# Antibody Fv variants against ribosomal protein uS17

A lone aspartate, set between a glycine and a valine on a strand, marked the surface considered here on bacterial uS17, a protein of the small ribosomal subunit.

Target sequence: MRKTKQGVVVSNKMEKTVVVLVERKFPHPFYGKIVSAKTKFKAHDEKNECQIGDVVEISETRPISRDKRWRITKIMGKTVIKKQHLPKTTKKEESGDSATK

Starting Fv: VH: QVQLVQSGAEVKKPGSSVKVSCKASGGDFKRLYMHWVRQAPGQGLEYLGYINPKNGKANYNEKFKGRVTITADKSTSTAYMELSSLRSEDTAVYYCAREQRGYLGPDEDYWGQGTMVTVSS VL: DVVMTQSPLSLPVTLGQPASISCRSSQSLQNIFGLTYLYWFQQRPGQSPRRLIYKVSNRDSGVPDRFSGSGSGTDFTLKISRVEAEDVGVYYCMQAFNNLWTFGQGTKLEIK

All structures were computed, and each effect on binding was judged from a model's assessment of the predicted interface rather than measured. Numbering ran sequentially along each chain. Antibody residues are labelled VH or VL, and unlabelled residues belong to the target. Each candidate was built on the current lead and compared with it, beginning with the starting Fv.

## CDR-L3 and the VH loops

Candidate 1 carried VL F97R + N99R, and per the model, binding moved neither up nor down. The mutations put positive charges in place of an aromatic ring and a neutral amide in CDR-L3. Neither this candidate nor the starting Fv could be placed reliably on the target, so no contacts could be assigned. The pair was not kept.

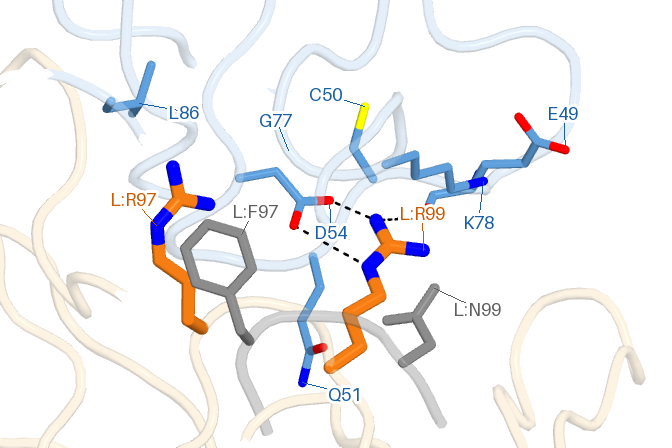
VL F97R + N99R near target E49, D54 and K78, with old side chains in gray, new ones in orange and target residues in blue. Here and below, any dashes link polar atoms that lie close in one sampled model; some don't hold up in repeat predictions, and the text doesn't count them.

Candidate 2, VH K30H + L104Y, likely had no effect on binding, from what the model indicated. A largely neutral histidine replaced a lysine in CDR-H1, and a larger, more polar ring replaced a leucine in CDR-H3. The binding mode stayed uncertain, and the current lead was unchanged.

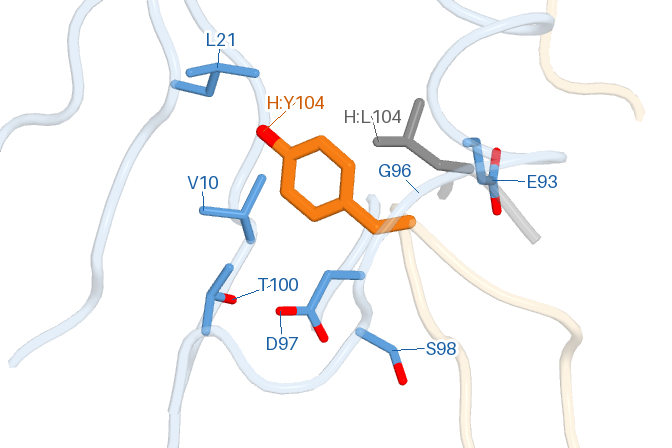
VH L104Y, shown with target residues including V10 and L21.

Candidate 3, VH N55D + VL F97W, was set against the current lead, and its predicted binding was inferior. It added a negative charge to CDR-H2 and enlarged an aromatic side chain in CDR-L3. Without a dependable pose, the decline could not be traced to either mutation, and both were dropped.

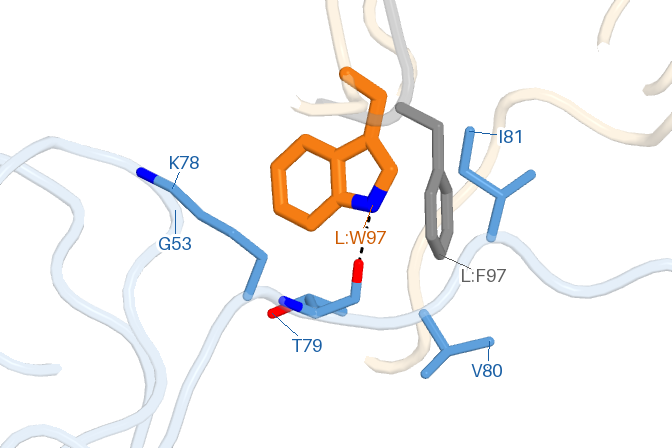
VL F97W with target G53, K78, T79, V80 and I81.

Swapping in VH Q100S + VL F97Q was predicted to leave candidate 4 about as good a binder as the current lead. Neither position had a defined partner before. Afterwards, VH S100 in CDR-H3 made no persistent contact, while the backbone of VL Q97 hydrogen-bonded to that of K78. Such a bond does not itself require a glutamine side chain, and the pair was not retained.

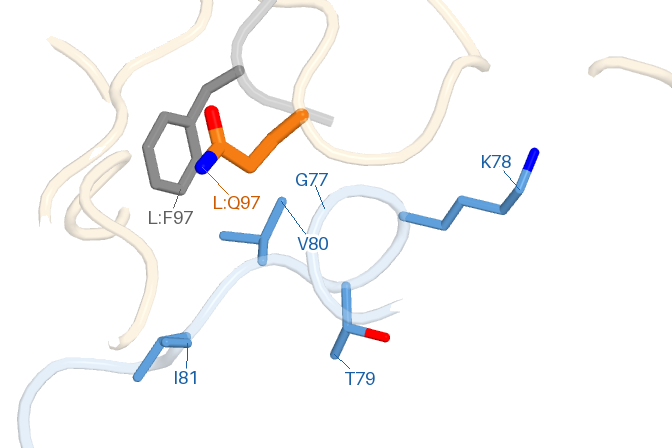
VL F97Q beside the target segment from G77 to I81.

## CDR-H2 and the surrounding loops

In candidate 5, grafting VH K54T + Y103N onto the current lead loosened its modelled grip on the target. Short polar residues replaced a long cationic side chain in CDR-H2 and a broad ring in CDR-H3. Lost reach or packing surface may have mattered, but the poses were too uncertain to show this. The candidate was set aside.

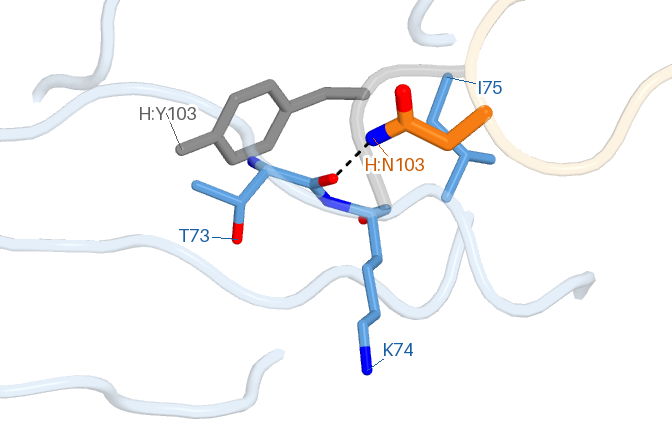
VH Y103N with target T73, K74 and I75, the old binder superimposed on the new pose.

After VH Y50F + VL F33Y, in candidate 6, computed binding stayed about level. One aromatic ring lost a hydroxyl in CDR-H2, and another gained one in CDR-L1. These conservative exchanges left the placement of the Fv unresolved and were not carried forward.

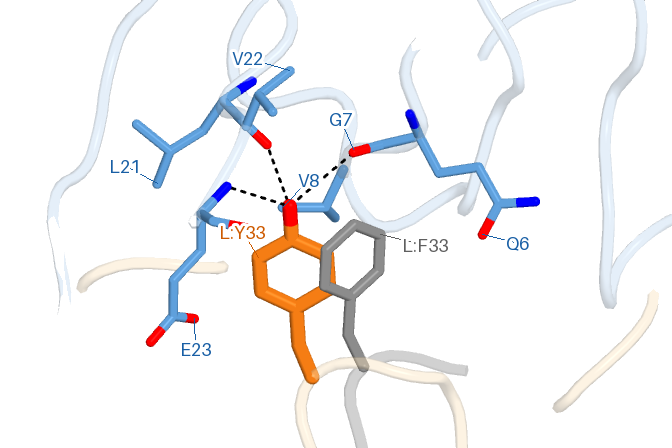
VL F33Y with target Q6 to V8 and L21 to E23, the old binder superimposed on the new pose.

According to the model, VH N52S + VL Q30I in candidate 7 likely diminished binding. A CDR-H2 amide became a shorter hydroxyl side chain, and a CDR-L1 amide became a branched hydrophobe. No trustworthy contacts were available to explain the result, and the starting Fv remained the current lead.

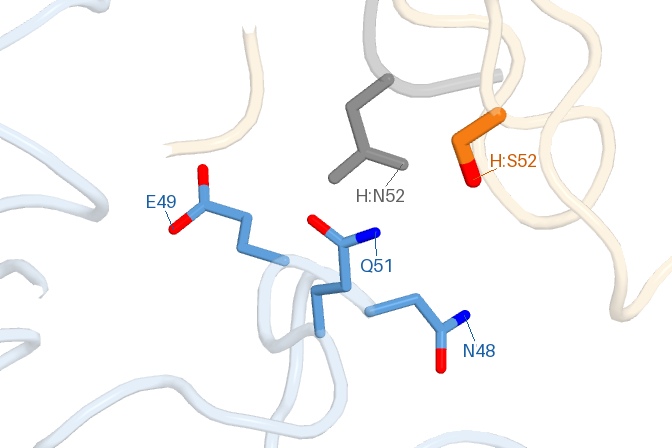
VH N52S with target N48, E49 and Q51.

Candidate 8, VH Y33L + VL N98Y, was compared with the current lead and showed superior predicted binding. Where the pose had been undefined, VH L33 in CDR-H1 now rested against Q51 in a target loop, and VL Y98 grazed K78, I81 and K82. The smaller leucine may have let CDR-H1 settle against that loop, although the two mutations were not tested separately. This candidate became the current lead.

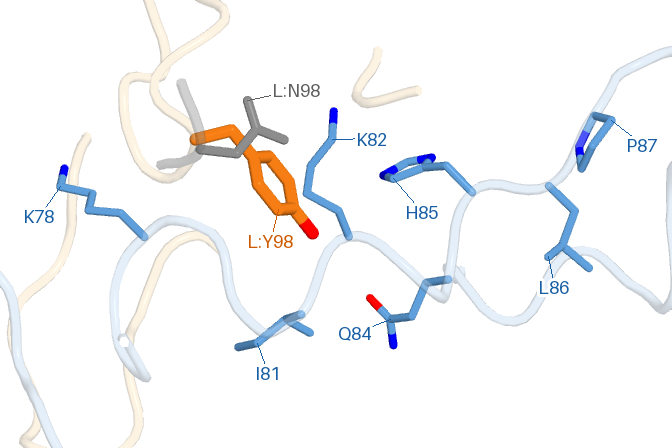
VL N98Y with target residues including K78, I81 and K82.

Introducing VH K54T + VL Y37D was expected to make candidate 9 a far weaker binder. In the current lead, VH K54 hydrogen-bonded to the backbones of N12 and M14 and lay against E15 and N48, while VL Y37 leaned on K78. After mutation, the Fv could no longer be placed with confidence. Threonine probably could not match the reach of a lysine toward backbone carbonyls, and aspartate lacked the packing surface of a ring. Either loss could have dominated, and both original residues were kept.

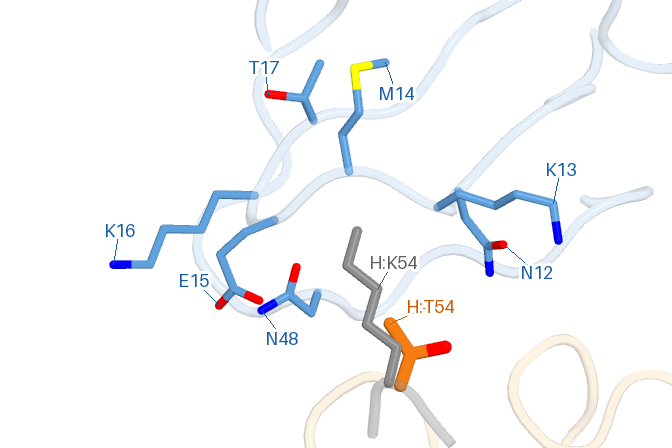
VH K54T with the target segment from N12 to T17, and N48.

## The surfaces around target K78 and N12

Adding VH L104M + VL Y98D, in candidate 10, left the predicted grip essentially unchanged. VH position 104 had no stable partner as either leucine or methionine, and VL D98 gave up the glancing contacts of the tyrosine. As the pose shifted, VH N55 and VL Y37 gained hydrogen bonds to the backbones of N48 and G53, respectively, and VH R101 moved away from the like charge of K78. The result suggested that the VL Y98 ring contributed little, or that these changes offset its loss. The current lead stayed in place.

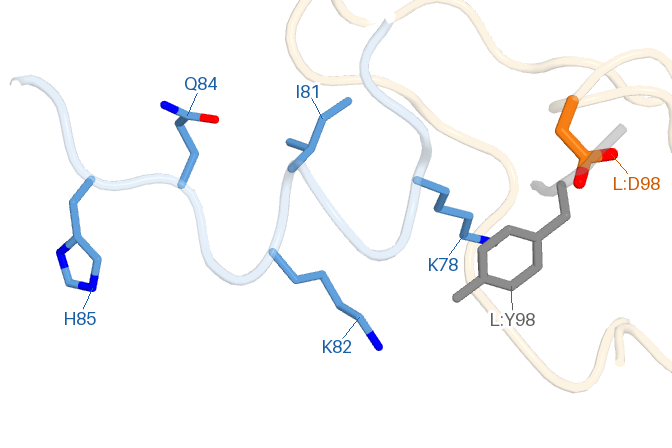
VL Y98D with target K78, I81, K82, Q84 and H85.

With VL F33M + N99R, in candidate 11, modelled binding moved upward. VL F33 had contacted V55, whereas the flexible methionine reached both V8 and V55, hydrophobic residues on the target strands. VL N99 had only brushed K78. The arginine lay against that lysine, formed a salt bridge with D54 and hydrogen-bonded to the E49 backbone, as suits a long side chain ending in a charged donor group.

The pose also shifted, separating VH Q100 from I52 and relieving the closeness of VH R101 to K78. VL N99R had brought no gain alongside VL F97R in candidate 1, so any benefit probably depended on the surrounding residues. Both mutations were carried into the new current lead.

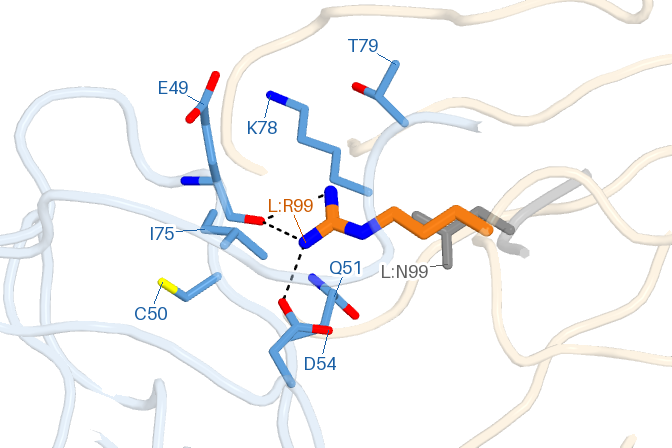
VL N99R with target residues including E49, Q51, D54 and K78.

Candidate 12 carried VH R31N alone, which the model indicated likely enhanced binding. The CDR-H1 arginine had made backbone hydrogen bonds to N12 and Q51, bonded further to N12 and lain against K13. In an adjusted pose, the asparagine kept a backbone hydrogen bond to N12 and nestled against that residue. Because contacts were mostly lost, they did not readily explain the gain. One plausible reason was the removal of a bulky positive group from beside K13. This candidate became the current lead.

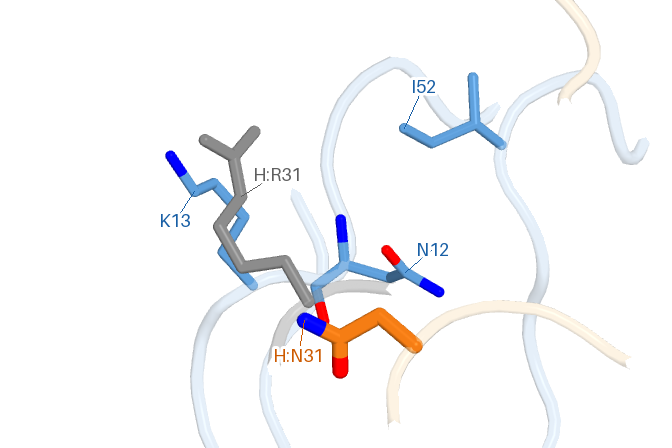
VH R31N with target N12, K13 and I52.

Set against the current lead, candidate 13, VL A96P + R99K, was inferior in computed binding. VL K99 merely skimmed K78, lacking the arginine's salt bridge to D54 and hydrogen bond to the E49 backbone. The Fv shifted, and VH L33 lost its backbone bond to Q51 while VL Y98 came away from G77. Positive charge alone therefore seemed insufficient at VL position 99, perhaps because lysine lacks the broad, planar donor group of arginine. However, although neither residue at VL position 96 engaged the target, proline could also have distorted the loop. Neither mutation was kept.

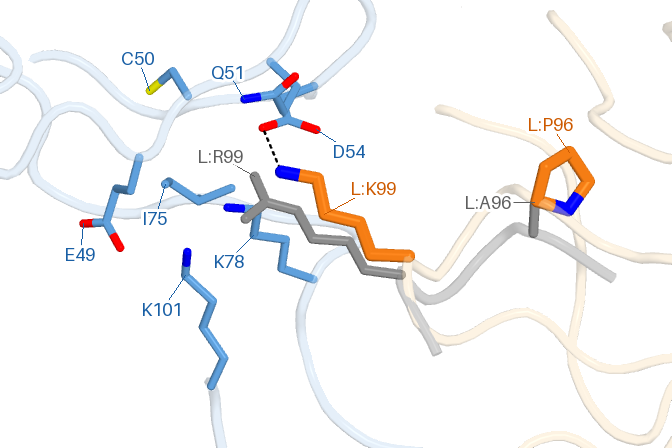
VL A96P + R99K with target residues including E49, D54 and K78.

## The VL loops along the target strands

Swapping in VL N31R + A96T was predicted to make candidate 14 a stronger binder. The mutated residues offered little direct explanation: VL R31 touched V55 more lightly than the asparagine had, and VL T96, like the alanine, had no lasting target contact.

The pose moved, however. VH N31 gained a backbone hydrogen bond to Q51, and VH R101 settled against I52 and bonded to the G53 backbone. VL R99 lost its unfavorable charge proximity to K78, while VL I32 left M76 and VL M33 left V55. The benefit may thus have come from reseating the Fv, with neither mutation separately credited. Both entered the current lead.

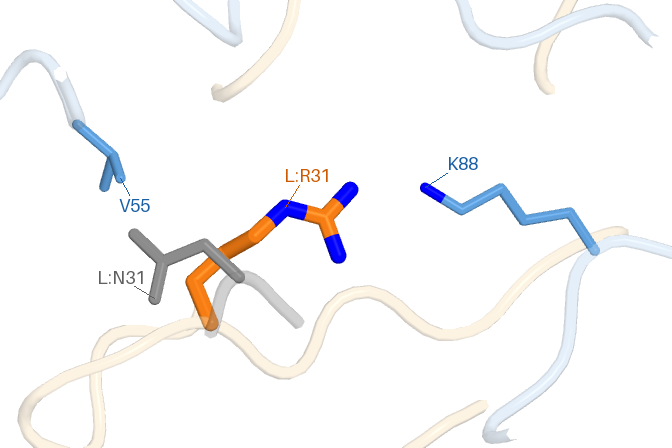
VL N31R with target V55 and K88.

Grafting VL F97R + Y98R onto the current lead, in candidate 15, weakened its predicted hold. VL F97 had covered V55, M76 and G77, a largely nonpolar patch, whereas the arginine only grazed G77. VL R98 preserved the tyrosine's contact with G77 and also met the positively charged K78. The accompanying shift broke the backbone bonds from VH N31 to Q51 and from VL R99 to G77, and drew VL M33 off V22. A charged residue probably suited the nonpolar patch poorly, a cost that may have been hidden in candidate 1, where there was no settled interface to disturb. The pair was rejected.

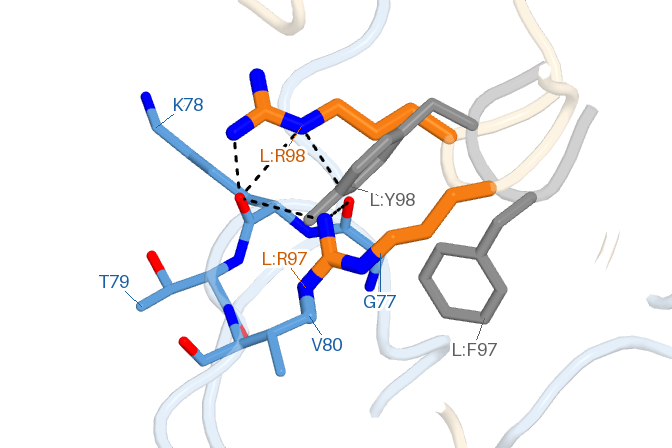
VL F97R + Y98R with target G77 to V80, the old binder superimposed on the new pose.

After VL Y37M, in candidate 16, binding moved downward per the model. The CDR-L1 tyrosine had sat against G53 and hydrogen-bonded to its backbone, while methionine made no sustained contact. Glycine leaves its backbone accessible, which plausibly suited a flat ring tipped with a hydroxyl. The pose also changed, costing the contacts of VH N31 with Q51, VL I32 with Q6 and VL M33 with V22. The tyrosine was retained.

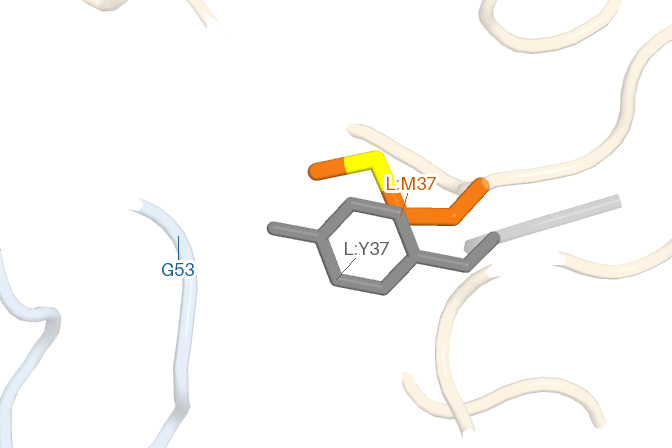
VL Y37M with target G53.

## The interface as a whole

Candidate 14 was the best design overall, with a confidently modelled interface and far better predicted binding than the starting Fv. It carried VH R31N + Y33L and VL N31R + F33M + A96T + N98Y + N99R.

Final Fv: VH: QVQLVQSGAEVKKPGSSVKVSCKASGGDFKNLLMHWVRQAPGQGLEYLGYINPKNGKANYNEKFKGRVTITADKSTSTAYMELSSLRSEDTAVYYCAREQRGYLGPDEDYWGQGTMVTVSS VL: DVVMTQSPLSLPVTLGQPASISCRSSQSLQRIMGLTYLYWFQQRPGQSPRRLIYKVSNRDSGVPDRFSGSGSGTDFTLKISRVEAEDVGVYYCMQTFYRLWTFGQGTKLEIK

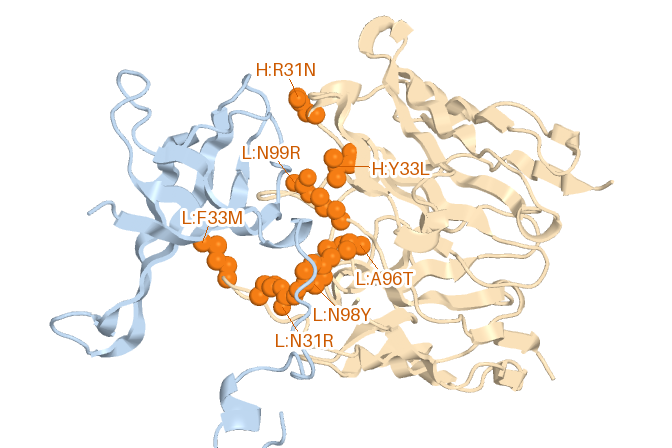
The final complex, with the target in pale blue, the Fv in pale orange and side chains that differ from the start as orange spheres.

At the centre of the site, the predictions favored side chains able to pair with D54 and donate hydrogen bonds to nearby backbone. VL R99 and VH R101 both formed salt bridges with this aspartate and reached the backbones of E49 and G53, respectively. VL Y37 also engaged G53, and a single mutation supported the preference for tyrosine over methionine there.

Along the strands, the favored design presented hydrophobic side chains: VL F97 over V55, M76 and G77, VL I32, VL M33 and VL L35 around V8, and VH Y103 against V10 and L21. The target loops were met mainly by polar groups. Asparagine was preferred to arginine at VH position 31 beside N12, the long VH K54 reached the backbones of N12 and M14, and the compact VH L33 sat on Q51. VH D28 and VH K30 paired with K13 and E15, and VH N52 and VH N55 bonded to the backbones of N48 and K47, although these contacts were not tested individually.

The predictions argued against replacing VL Y37 and, on the less direct evidence of paired mutations, against shortening VH K54, placing arginines at VL positions 97 and 98, or combining VL P96 with VL K99. Overall, they favored positive charge where an acidic side chain or backbone carbonyl could receive it, and nonpolar surface over the hydrophobic residues of the strands.